Nanobody design against a gammaproteobacterial glutaredoxin

An arginine in a surface loop is the most distinctive residue of this site on glutaredoxin, a small redox protein, here from Gammaproteobacteria. Around it lie a lysine, a short helix and a histidine-bearing stretch. The binder is a nanobody, numbered sequentially along its chain. Every structure and binding outcome here is predicted, and none is measured.

Target sequence: MTFMKRVVLYSMSHCPHCDAAKKYLSQQNIQFRLVNVKTAAGQKEFSKSGYRGVPILKVGDQFINGFSIKEFNKLYQL

Starting nanobody: QVQLVETGGGLVQPGGSLKLSCAASGSTSSILLMGWYRQAPGKQRELVATMFSLGGIYSEDSVKGRFTISRDNAKNTVYLQMNSLKPEDTAVYYCNASVDGRPMEDYWGQGTQVTVSS

Predicted starting complex, target first:
């Protein structure tokens, strides 16, 4: 089974934790969609999460508040 | 610097309605989002609703369908229409703005009292 969960990273500029998330995902060769919450489309999508700050990761249908390698790996490996 | 002024609070009977306003002034071009929080006596402040500067909105489940956040772009003002008010909605309602910066900074109004009582 080669099913991979979809990953979305909600981010903005000048966000060290967002940069750390991007770096980890890229280093692990994990494809993800980057959403800039300072754009109209990004805000419309991001607002549905109920979170007000970044980074936020969406893994499949679940959200992670902030970036934690442990929490991400737990969800992504399901 | 951003200043926030809330208006529209008051005393209302259960089932009634109020409309809160929050006018932002000062360096408003950097505001990323505005929203409403509330704090009842003896409780922690809780988020009620959020309006992002480019149109995203969020409302907490406890108020969804009863409270509606909206805005007037020309006046840098957000509103909270509060319908079907219940005694548990009694709180001081605070306007908040998060301003894009390094770091992001939050600004708060002084609050407006909403009391829902017979």
């Amino acid at each position: 089974m080669t099913f991979m969960k979809r990953v979305v990273l909600y981010s903005m500029s000048h966000c060290p934790h967002c940069d750390a998330a991007k770096k980890y995902l890229s280093q692990q060769n994990i494809q993800f969609r980057l959403v800039n919450v300072k754009t109209a489309a990004g805000q419309k999508e991001f607002s549905k999460s109920g979170y007000r700050g970044v980074p936020i990761l969406k893994v499949g249908d679940q959200f992670i508040n902030g970036f934690s390698i442990k929490e991400f790996n737990k969800l992504y490996q399901l | 610097q951003v200043q926030l002024v809330e208006t529209g609070g008051g005393l209302v009977q259960p089932g009634g309605s109020l409309k809160l306003s929050c006018a932002a002034s000062g360096s408003t071009s950097s505001i990323l989002l505005m929203g409403w929080y509330r704090q009842a006596p003896g409780k922690q402040r809780e988020l009620v609703a959020t309006m992002f500067s480019l149109g995203g909105i969020y409302s907490e489940d406890s108020v969804k369908g009863r409270f509606t956040i909206s805005r007037d772009n020309a006046k840098n003002t957000v509103y909270l229409q509060m319908n079907s008010l219940k005694p548990e909605d009694t709180a001081v309602y605070y306007c908040n703005a998060s301003v894009d910066g390094r770091p992001m900074e939050d600004y708060w109004g002084q609050g407006t009292q909403v009391t829902v009582s017979s």

At the start, the binder's L33, Y37 and N96 meet the target's R52, its CDR2 loop lies along the helix carrying Q43, and its L32 and D100 contact target K38. Each trial changes the reference, meaning the best design so far, and is compared with it.

Trial 1 makes S53D+Y58W in CDR2, and predicted binding is weaker. In the reference, S53 hydrogen-bonds to target Q43 and Y58 rests against target G50. The variant has no reliable placement on the target, so the effects of the added charge and the larger ring cannot be separated.

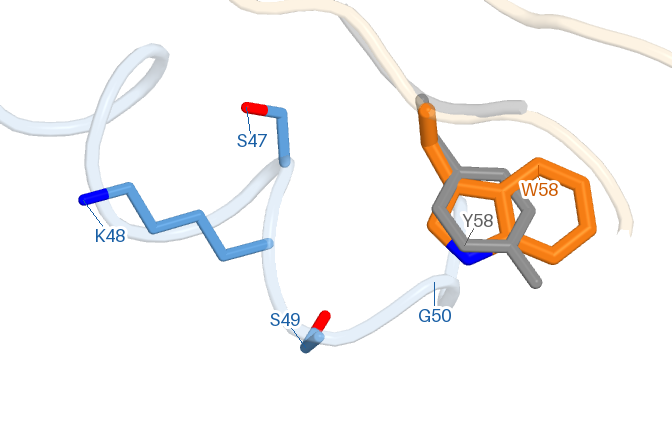
Y58W overlaid on the reference pose near target S47 to G50, with the old side chain gray, the new one orange and target residues blue. These views use one predicted model apiece and draw its polar contacts as dashes; the text counts only contacts that most of the models share.

In trial 2, L33R+L54A+G56A is expected to reduce affinity. L33 in CDR1 lies against target R52, while in CDR2 L54 covers target T39, A40 and Q43 and G56 grazes the helix. No dependable complex emerges. Placing one arginine beside another and trimming a packed leucine are both plausible costs.

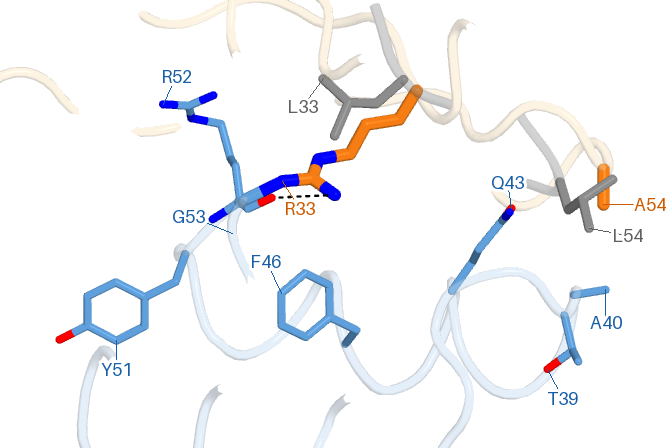
L54A and L33R with target T39, A40, Q43 and R52.

Trial 3, N96D in CDR3, is computed to be unfavorable. The asparagine hydrogen-bonds to target R52, and an aspartate could in principle form a salt bridge there. The binding mode instead becomes uncertain, which the contacts do not explain.

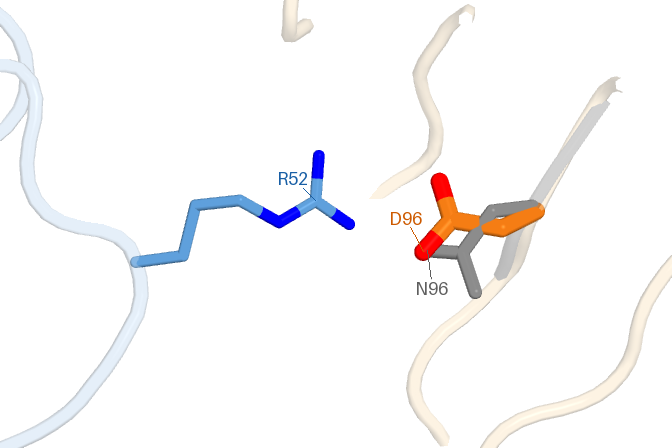
N96D overlaid on the reference pose beside target R52.

With M34Q in trial 4, predicted binding is reduced. This CDR1 methionine has no persistent contact with the target, yet the variant does not dock convincingly. Any effect is presumably indirect.

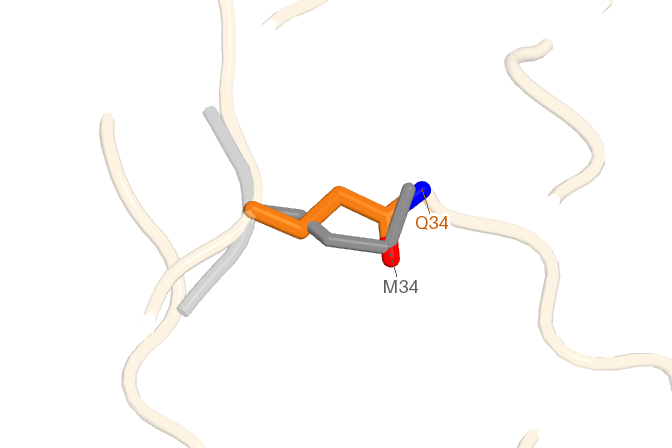
M34Q overlaid on the reference pose, with no target residue close enough to draw.

Trial 5 introduces G56Q, and predicted binding is weaker. The glycine only brushes target Q43, K44 and S47. Glutamine offers a polar side chain to that surface, but no trustworthy pose results.

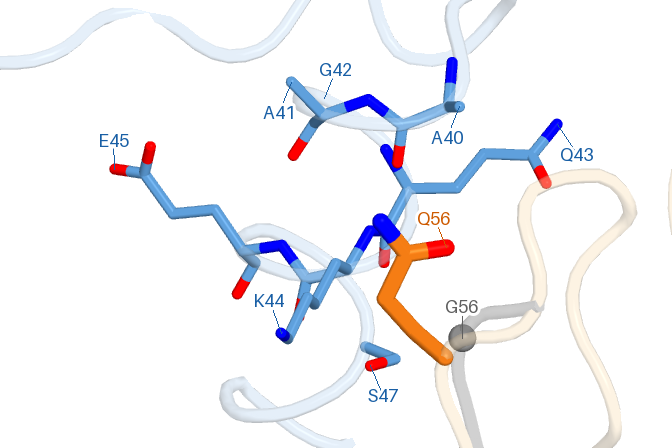
G56Q overlaid on the reference pose near target A40, Q43, K44 and S47.

L54M, in trial 6, is expected to reduce affinity. Leucine sits against target T39 and A40, and its backbone hydrogen-bonds to Q43. With methionine the pose is unresolved, perhaps because a branched side chain fits here better than a long, flexible one.

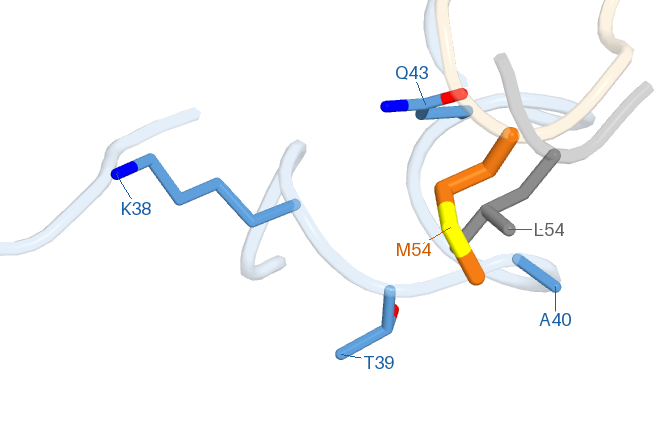
L54M with target K38, T39, A40 and Q43.

Trial 7 combines L32Q+R102Y and is computed to be unfavorable. L32 in CDR1 leans on target K38, and R102 in CDR3 stacks against and hydrogen-bonds to target H14. The variant finds no clear orientation. Losing a nonpolar contact at 32 may matter, though neither change is tested alone.

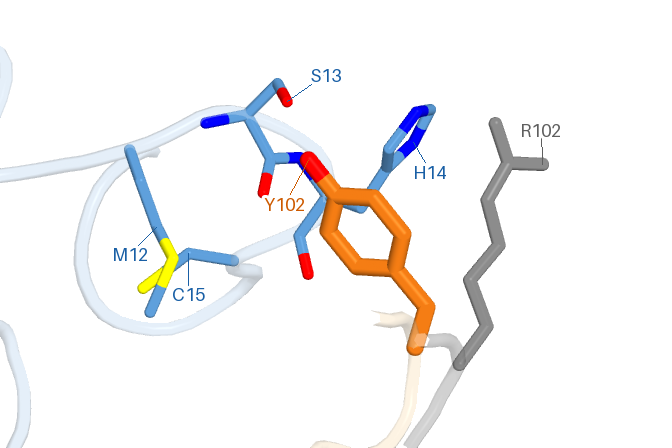
R102Y overlaid on the reference pose near target M12 to C15.

For trial 8, L32F+S53D+G56Y, predicted binding is reduced. The changes put a ring where L32 meets target K38, an acid where S53 bonds to target Q43, and another ring where G56 skims the helix. The complex is too uncertain to show what any of them does.

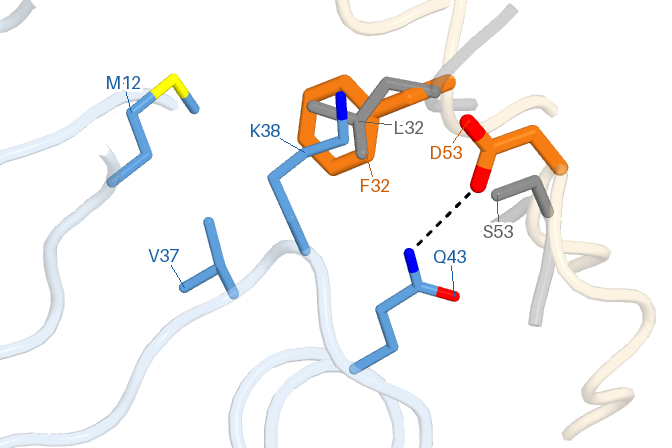
L32F and S53D with target M12, V37, K38 and Q43.

In trial 9, L33D+I57H gives weaker predicted binding and no settled pose. L33 contacts target R52, and the backbone of I57 in CDR2 bonds to target S47. Both an acid and a base at 33 have now appeared in weaker designs, which hints that leucine's nonpolar contact matters, although each came with other changes.

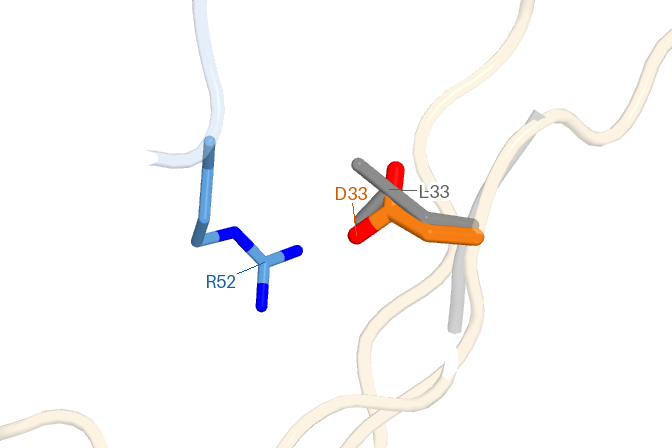
L33D overlaid on the reference pose beside target R52.

Trial 10, S53G, is expected to reduce affinity. Serine bonds to target Q43 through both backbone and side chain, whereas the glycine variant cannot be placed with confidence. Loss of the hydroxyl is a likely cause. The starting design remains the reference.

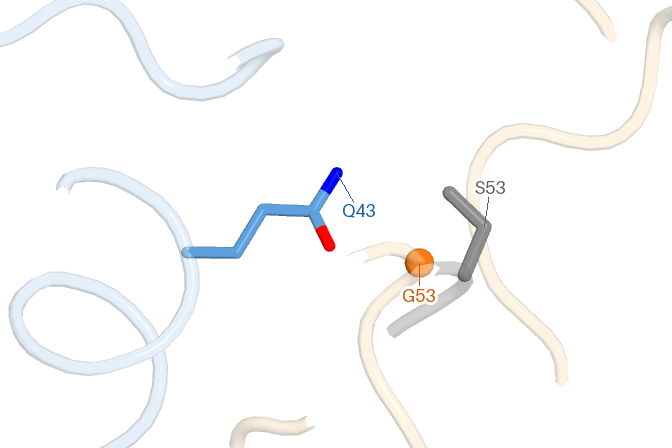
S53G overlaid on the reference pose beside target Q43.

Trial 11 makes L32F+G56Y+R102W, and predicted binding is much stronger. Where L32 touched only target K38, F32 spreads across M12, V37, K38 and F46. Y56 lies along target A40, Q43 and K44, which glycine hardly reached, and W102 trades target H14 for P16 and H17. The binder's L54 loses contact with T39, and its I57 loses the backbone bond to S47. Broad aromatic packing appears to outweigh those losses, though this trial cannot divide the credit. All three changes enter the reference.

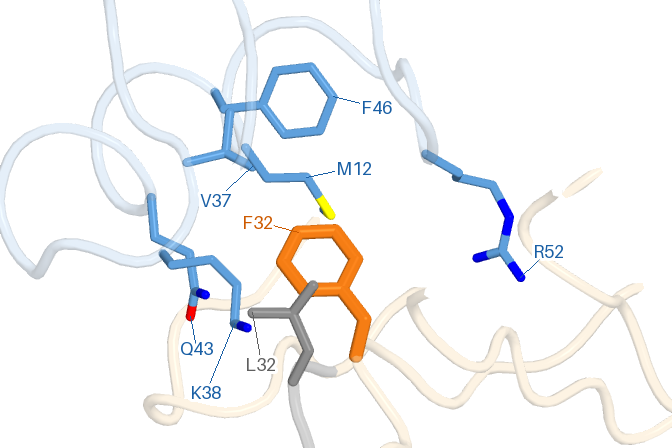
L32F with target M12, V37, K38 and F46.

Trial 12 reverts one position with F32L, and predicted binding is greatly reduced. The ring's contacts with target M12, V37, K38 and F46 give way to an ill-defined complex. This isolates F32 as important in this design, probably because leucine is too small to span the patch, although trial 8 shows that F32 is no guarantee.

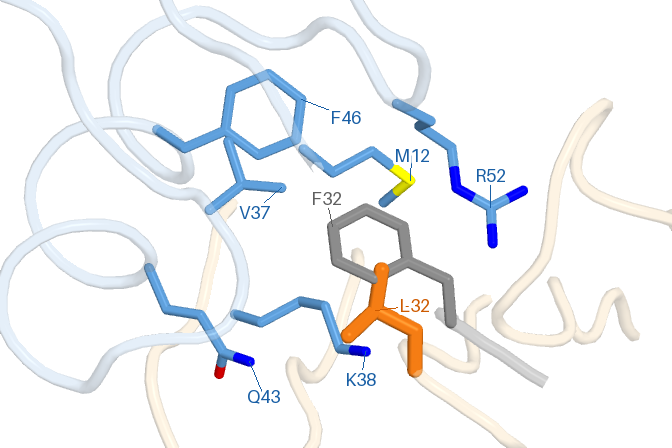
F32L with target M12, V37, K38 and F46.

S53L, in trial 13, is computed to be unfavorable. Serine's hydrogen bond to target Q43 becomes a glancing touch, and the binder's F32 loses target F46. Like glycine, leucine has no polar side chain to offer the glutamine.

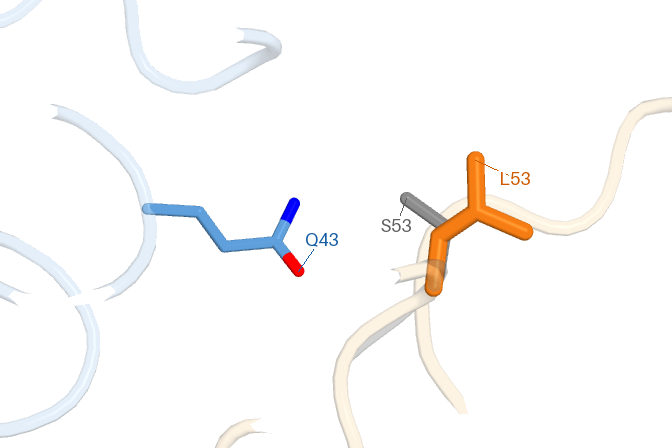
S53L beside target Q43.

In trial 14, S53D is expected to enhance affinity. Aspartate keeps the hydrogen bond to target Q43 and adds a salt bridge to target K38. The binder's L54 regains T39, while F32 loses F46 here too, so that contact seems dispensable. D53 joins the reference. It also appeared in the weaker designs of trials 1 and 8, so its value seems to depend on context. The new reference differs from trial 8 only by R102W, which shows that the tryptophan contributes in this combination.

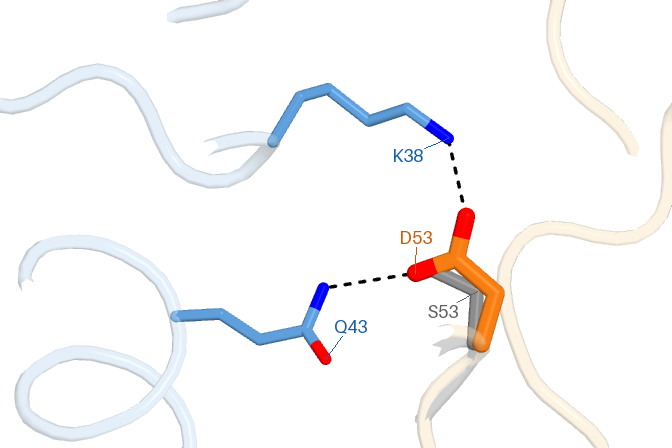
S53D with target K38 and Q43.

Trial 15 repeats M34Q, and predicted binding is essentially unchanged. Neither side chain holds a contact with the target. The contrast with trial 4 suggests that the starting interface was more easily upset. The reference keeps M34.

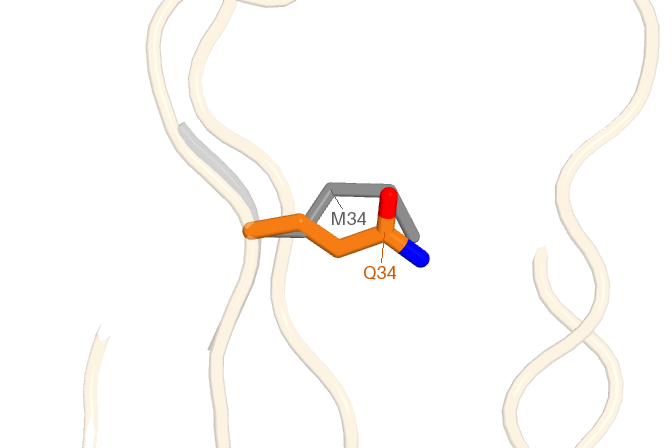
M34Q, with no target residue close enough to draw.

Trial 16, S98D in CDR3, is expected to reduce affinity sharply. The serine hydrogen-bonds to target R52 in the reference, and with aspartate no credible pose remains. Charge pairing would suggest a gain, so the larger, charged group may fit poorly, but the contacts do not settle this.

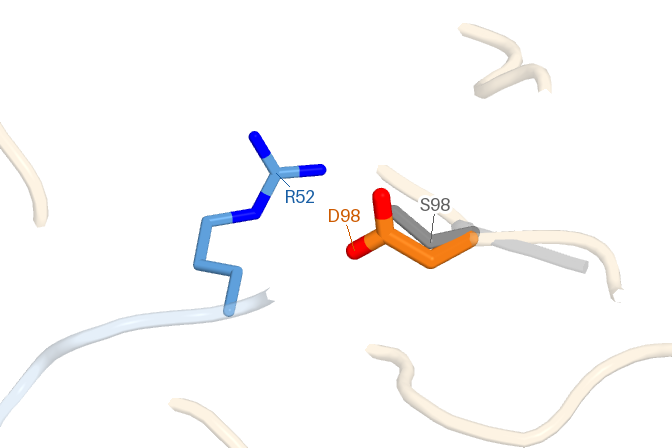
S98D overlaid on the reference pose beside target R52.

With N96D+D100E in trial 17, predicted binding is improved. The hydrogen bond from position 96 to target R52 becomes a salt bridge. E100, one methylene longer than aspartate, keeps the salt bridge to target K38 and also packs against it. Both changes are kept, and neither can take the credit alone, especially as N96D weakened predicted binding in the starting design.

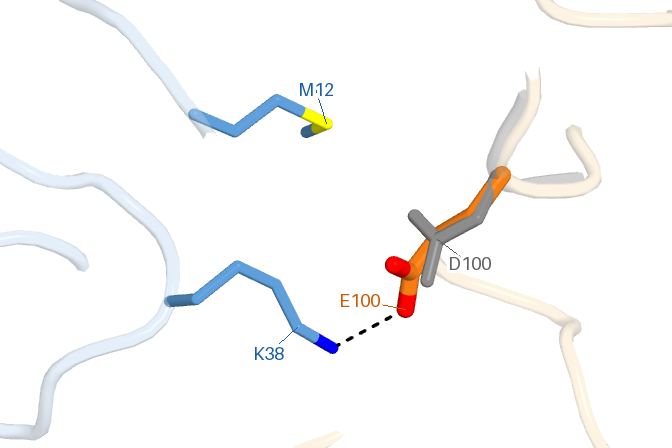
D100E with target M12 and K38.

The best design overall is that of trial 17, carrying L32F+S53D+G56Y+N96D+D100E+R102W. Its modelled interface is confident, and its predicted binding is much stronger than that of the start.

Final nanobody: QVQLVETGGGLVQPGGSLKLSCAASGSTSSIFLMGWYRQAPGKQRELVATMFDLGYIYSEDSVKGRFTISRDNAKNTVYLQMNSLKPEDTAVYYCDASVEGWPMEDYWGQGTQVTVSS

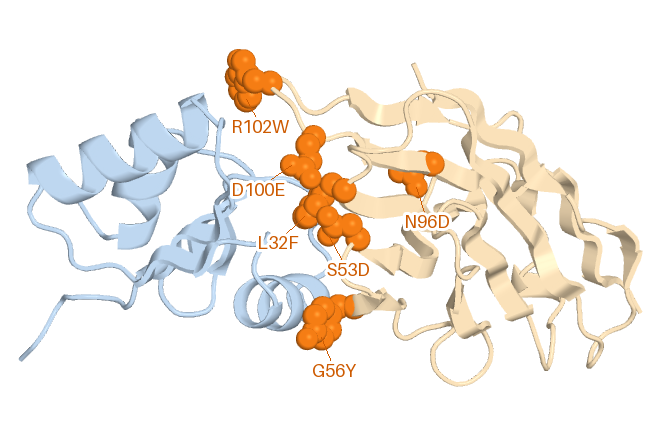
The final complex, with the target pale blue, the binder pale orange and side chains that differ from the start as orange spheres.

The predictions favor aromatic packing supported by well-placed acids. The best evidence is for phenylalanine at binder position 32, over target M12, V37 and K38, and tryptophan at 102, against target P16 and H17. Tyrosine at 56 covers the helix beside the binder's F52 and L54, though its own contribution is never isolated. Position 53 does best with a side chain that can hydrogen-bond to target Q43, preferably aspartate once the aromatics are present, since it joins E100 in pairing with target K38. Target R52 is held by the binder's D96, by hydrogen bonds from its Y37 and T50, and by nonpolar contact with its L33 and L47.

The predictions disfavor a return to leucine at 32, glycine or leucine at 53, methionine at 54, aspartate at 98 and, less certainly, charge at 33. An acid near a basic target residue is not automatically favorable, and the acids at 53 and 96 appear in improved designs only after the aromatic contacts are in place.